Interviewer: The target is a nuclear transport factor 2 family protein from Comamonadaceae: MKLNHPSSGRRPLRAAFIAGLMALTAGLSLPAAAQTPPEQVFQQYLAAVKAHDKAAVEALIAEDVERSDFPACRPEMSNKQCLSLYIDATVLSQAGEIRVLRTQVQGDTVHATLELRSELTRRAGVERARGTDEVRVRQGRIAAFRFVPDFADEPTRRFFGSLGIGPGAH

The starting minibinder is: MLVKELKEILKLMAREVADKDIPDAIIILFVISMASNYLEKLDENGDANLKEFYDEFVEPILEKYFDEEEAEEYRKLIKKVIEGE

Predicted starting complex, target first:
């Protein structure tokens, strides 16, 4: 006995309804209706990071994403592979935890001010680092990704200073 | 553009580190990547002062992660960029 709702009962009625609906949805499936909002893609990215799900992060990256300048990327890596490596090496493999403070969308680009806690910040004795993710989204996928540290933030200066960069590093 | 030339030197520094097969190379590469991202942002905002960026970001990397001979080679190369060659 099936308790499920969407059984075969849709056969004759849904065939006629589906034919009419297909005509309407074909008219409504213009390119603009198919685009996921940039902020929603960024939230999917945050969820994938929280789950430590490397495959989910990779699935959000466009095949033709802008090439990351991450130096560990070899020439034979695709742009997607290169960005995936960057995020894995700097966030996922460091047990990174992201807390978003504010988000602003400008056109197709998300600017997310955030705090990062990771194995690196813990080893430095720093409570977190702060910066901005700049994430361009096209066709529901990440088309560019850059993190910019906030060197006006004192704990961020201490963290990066412990690694040898930033104002006051010694 | 002098910012572009300095970014290319940062890439050379990072490539040398990546070729060394040393422990913690990934941290050094992360550090250089963050310096490069910050320089890009400064340039986009019209705020890039190359001498200040060198003193605050590049010189500390050279002191911490490069031996004296390597560091001096990079200092000479960067001096040409900052002084307009």
């Amino acid at each position: 006995m099936k308790l499920n709702h969407p059984s075969s009962g849709r056969r004759p009625l849904r065939a006629a309804f589906i034919a009419g609906l297909m005509a309407l949805t074909a008219g409504l499936s213009l390119p603009a209706a198919a685009q996921t909002p940039p902020e929603q893609v960024f939230q999917q990215y945050l969820a994938a990071v929280k789950a430590h799900d490397k495959a989910a992060v990779e699935a959000l990256i466009a095949e033709d994403v802008e090439r990351s300048d991450f130096p560990a990327c070899r020439p034979e890596m695709s742009n997607k592979q290169c960005l995936s490596l960057y995020i894995d090496a700097t966030v996922l493999s460091q047990a990174g935890e992201i807390r978003v403070l504010r988000t602003q969308v400008q056109g197709d680009t998300v600017h997310a001010t955030l705090e990062l806690r990771s194995e690196l910040t813990r080893r430095a004795g720093v409570e977190r680092a702060r910066g901005t993710d700049e994430v361009r989204v096209r066709q529901g996928r990440i088309a560019a990704f850059r993190f910019v540290p906030d060197f006006a933030d004192e704990p961020t200066r201490r963290f990066f200073g412990s690694l040898g960069i930033g104002p006051g590093a010694h | 553009m002098l910012v572009k030339e300095l970014k290319e030197i940062l890439k050379l520094m990072a490539r040398e580190v990546a070729d060394k097969d040393i422990p913690d190379a990934i941290i050094i590469l992360f550090v250089i990547s963050m310096a490069s991202n910050y320089l890009e942002k400064l340039d986009e905002n019209g705020d890039a002062n190359l001498k200040e960026f060198y003193d605050e970001f590049v010189e500390p990397i050279l002191e911490k992660y490069f031996d004296e001979e390597e560091a001096e080679e990079y200092r000479k190369l960067i001096k040409k960029v900052i002084e307009g060659e």

All structures and binding effects here are computed rather than measured, so they may be mistaken.

In the first trial, is binding gained or reduced with M34E/E56D?

Designer: Reduced, by prediction, so the start remains the parent. Binder M34 nestles among target Y86, F147, P149 and F160. Glutamate hydrogen-bonds to Y86 but packs only against F160. Binder D56 keeps the backbone hydrogen bond to target G166 and the contact with P167. A charge in a hydrophobic pocket is the likelier culprit, though neither swap is tested alone.

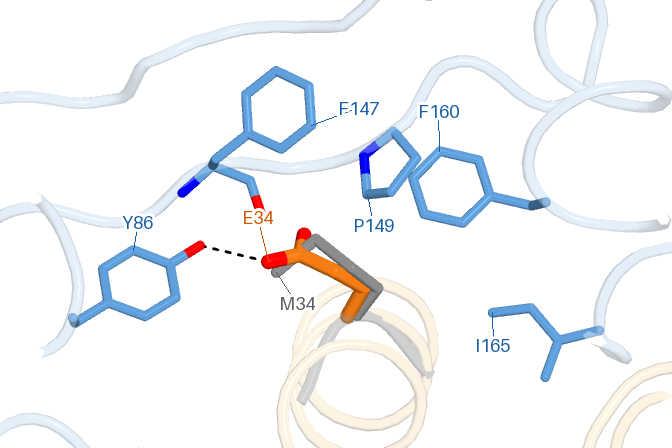
M34E beside target Y86, F147, P149 and F160, with the old side chain gray, the new one orange and target residues blue. Only one of the repeated predictions is pictured each time, with dashes for its possible hydrogen bonds; the description keeps to bonds found in a majority of the models.

Interviewer: Say E44Q goes into the binder. Gain, loss, or no real change?

Designer: A predicted gain, making this the parent. Binder E44 forms a salt bridge with target R146, which glutamine only grazes. Elsewhere, binder D19 gains a salt bridge to target R74, while binder K11 loses one to target D69. The interface seems to resettle, but these contacts don't clearly explain the gain.

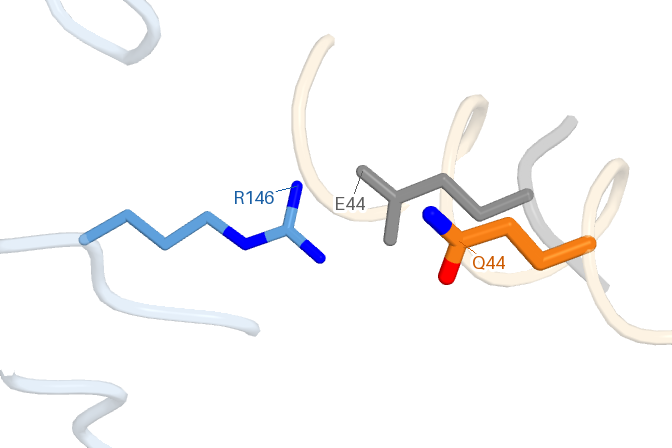
E44Q beside target R146.

Interviewer: Is Y38K an upgrade or a downgrade?

Designer: A large predicted downgrade. Binder Y38, on helix 2, rests against target F151; with lysine, the binder cannot be placed reliably. A flexible, charged side chain is probably a poor substitute for an aromatic ring there.

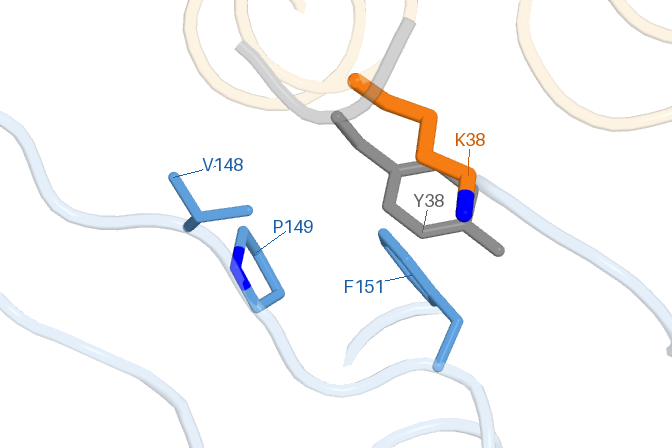
Y38K beside target V148, P149 and F151.

Interviewer: If the parent acquires N37F, which way does binding move?

Designer: Sharply downward, the prediction says. Binder N37 lies against target R146 and hydrogen-bonds to the backbone of F147. Phenylalanine touches target D69 and R146, but its ring cannot make that bond, which suggests the small polar amide helps anchor helix 2 to this strand.

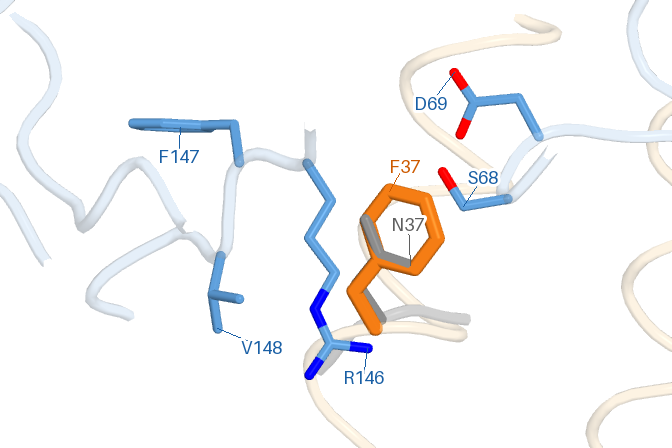
N37F beside target D69, R146 and F147.

Interviewer: Would I27V, if built, beat the parent?

Designer: Probably not; it is expected to fall far short. Binder I27 touches target A89 and L120, whereas the shorter valine meets L163. Contacts along binder helix 1 also shift, and D19 loses its bridge to target R74. These changes don't readily account for so large a drop.

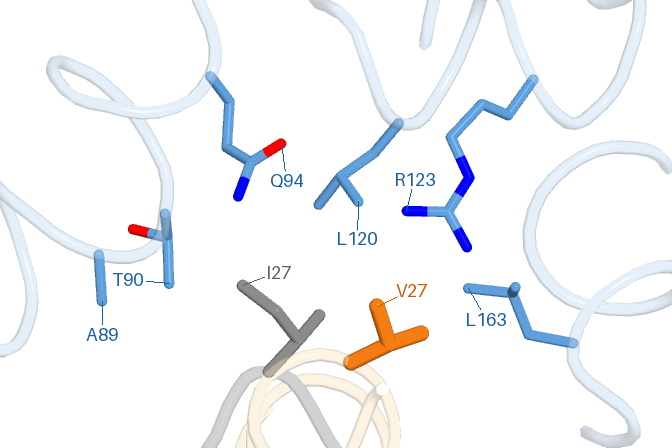
I27V beside target A89, L120 and L163.

Interviewer: Is the binder worse than the parent after N37E/F57N?

Designer: Yes, it is predicted to bind far worse. In the parent, binder N37 bonds to the backbone of target F147, and binder F57, on helix 3, covers target F151, G166 and P167. The variant has no dependable modelled arrangement. Losing the amide, the ring or both could be responsible.

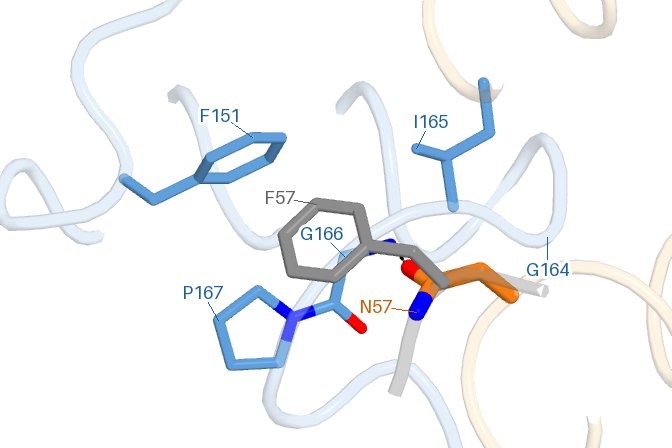
F57N beside target F151, G166 and P167.

Interviewer: Is binding gained or reduced with L29A?

Designer: Gained, as computed, and the swap joins E44Q in the parent. Binder L29 presses against target A72, which alanine hardly reaches. Binder A18 now packs against that target residue, and binder R15 hydrogen-bonds to its backbone, though the bridge to target R74 goes. Less bulk on helix 2 may let helix 1 settle against this loop.

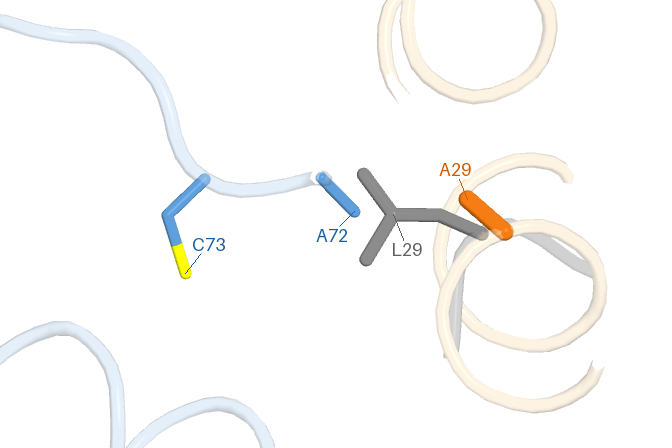
L29A beside target A72 and C73.

Interviewer: Say Y65I goes in. Gain, loss, or no real change?

Designer: A predicted loss. Binder Y65, on helix 3, both packs against target L163 and hydrogen-bonds to its backbone. Isoleucine keeps the packing but has no hydroxyl for the bond. That may be the cost, although contacts along binder helix 2 change too.

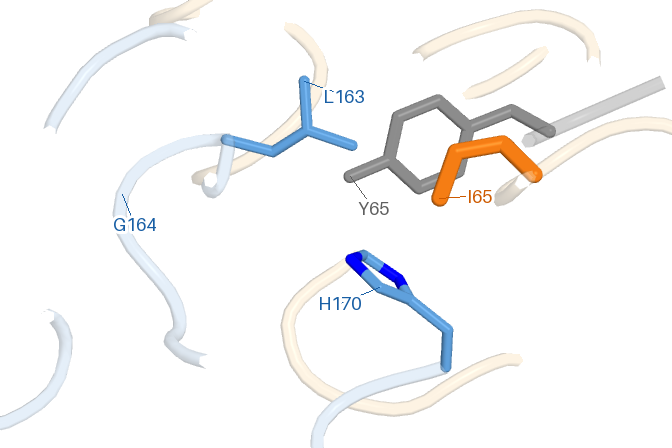
Y65I beside target L163, G164 and H170.

Interviewer: Is D19E an upgrade or a downgrade?

Designer: Neither; it is modelled as a sideways move, so the parent stays. Binder D19 has no consistent partner in this parent. The longer glutamate reaches target R74 for a salt bridge, but binder R15 loses its bond to target A72, perhaps cancelling any benefit.

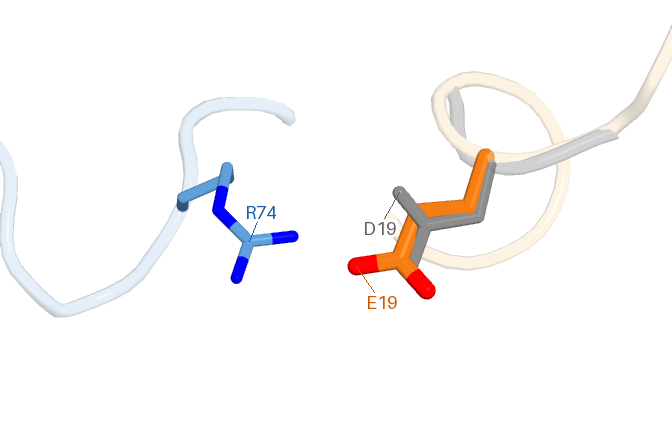
D19E beside target R74.

Interviewer: If the parent acquires F30H/V31A, where does binding go?

Designer: Upward, by prediction, and both swaps are carried forward. Binder F30 spreads across target F70, A72, C73, L85, Y86, A89 and T90; the smaller, more polar histidine sits against P71, Y86 and T90. Binder V31 touches target F160, L163 and I165, while alanine keeps only F160. Binder A18 and A29 also pick up target P71. Smaller side chains may seat helix 2 better, but neither swap can take the credit alone.

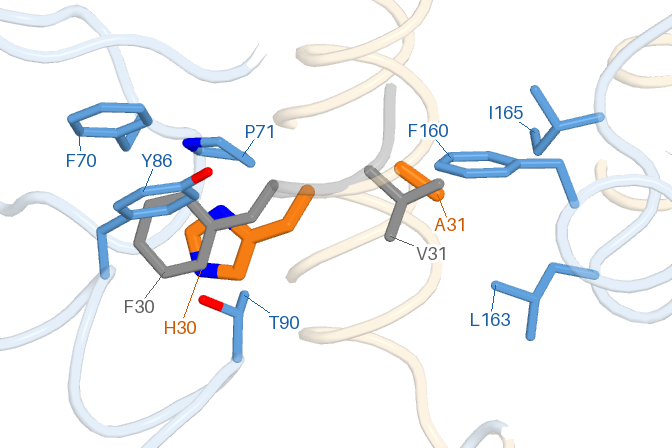
F30H/V31A beside target P71, Y86, T90 and F160.

Interviewer: Would I32V beat that parent?

Designer: Probably not; they are predicted to be even, and I32 stays. Either binder side chain only brushes target I165, so removing a carbon presumably matters little.

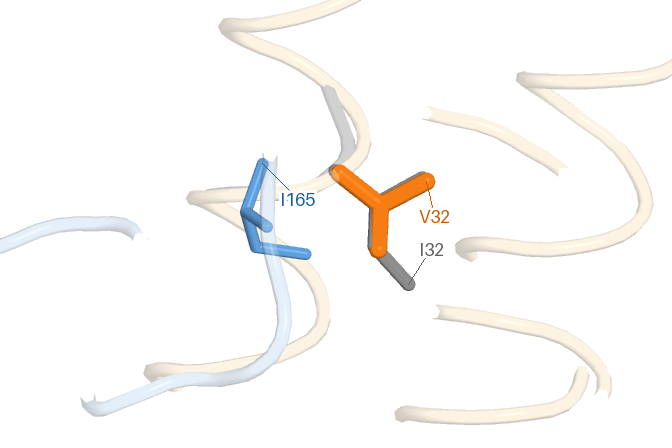
I32V beside target I165.

Interviewer: Is the binder worse after S33M?

Designer: No, its computed binding is about the same, and the swap is left behind. Binder S33 skims target F70 and P71, while methionine reaches far enough to pack against D69 and P71. The added contact brings no evident advantage.

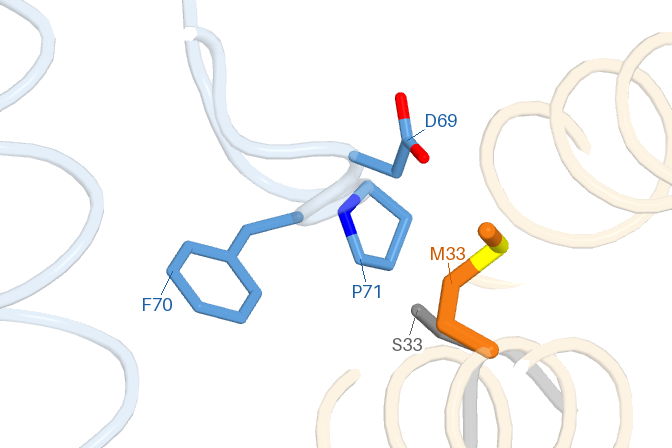
S33M beside target D69, F70 and P71.

Interviewer: Is binding gained or reduced with A14Y/R15F?

Designer: Neither; predicted binding is essentially unchanged, so the parent stands. Binder A14 touches target P71, and tyrosine adds packing against D69 and a hydrogen bond to its backbone. Binder R15 bonds to the backbone of target P71 and C73, whereas phenylalanine lies against D69, F70 and P71. New contacts may roughly offset the lost bonds.

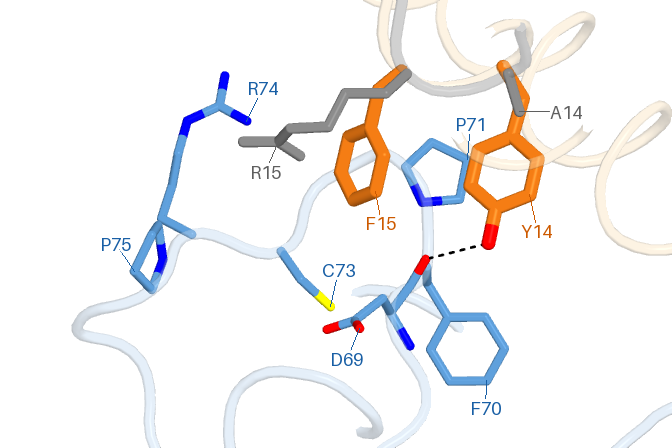
A14Y/R15F beside target D69, F70, P71 and C73.

Interviewer: Say the binder takes I27D. Gain, loss, or no real change?

Designer: No real change is predicted, and I27 stays. Binder I27 leans on target L120, while aspartate scarcely meets L120 or L163. Binder I28 and A31 gain contact with target L163, and binder D24 loses its bridge to target R123. Valine fares much worse in an earlier parent, so a simple need for hydrophobic bulk doesn't fit; the surrounding residues may matter.

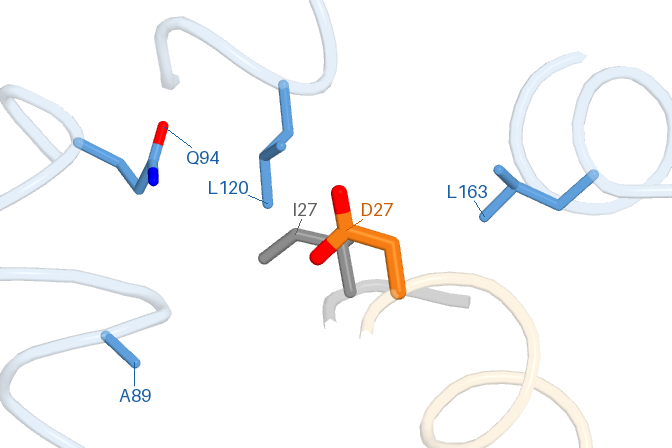
I27D beside target A89, L120 and L163.

Interviewer: Is K41E an upgrade or a downgrade?

Designer: Neither, according to the prediction, so K41 remains. Binder K41 forms a salt bridge with target E134. Glutamate sits near that like charge but pairs with target R146, and both side chains touch target V148. Having opposite charges nearby may let this position accept either sign.

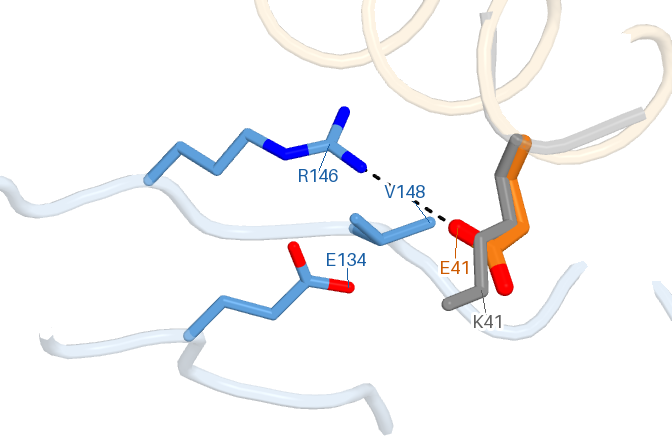
K41E beside target E134, R146 and V148.

Interviewer: Which design comes out best overall?

Designer: The L29A/F30H/V31A/E44Q variant, with a confidently modelled interface and far better predicted binding than the start: MLVKELKEILKLMAREVADKDIPDAIIIAHAISMASNYLEKLDQNGDANLKEFYDEFVEPILEKYFDEEEAEEYRKLIKKVIEGE

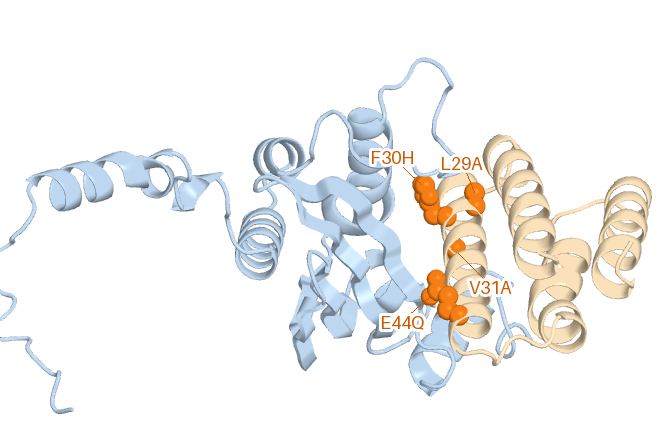
The whole final complex, with the target pale blue, the binder pale orange and the side chains of L29A/F30H/V31A/E44Q as orange spheres.

Interviewer: What does this target want from a binder?

Designer: The predictions favor hydrophobic packing backed by hydrogen bonds to the target's backbone. On binder helix 2, that means methionine at 34 for the pocket of target Y86, F147, P149 and F160, asparagine at 37 for the F147 backbone, and an aromatic ring at 38 for target F151. On helix 3, binder F57 also covers target F151, and binder Y65 bonds to target L163. The evidence for binder 34 and 57 comes only from paired swaps.

They also favor modest bulk, with alanine at binder 29 and histidine and alanine together at 30 and 31, plus neutral glutamine at 44. Binder positions 14, 15, 19, 32, 33 and 41 tolerate the swaps tried, while 27 calls for caution. They disfavor lysine at 38, phenylalanine at 37, isoleucine at 65 and, probably, a charge at 34.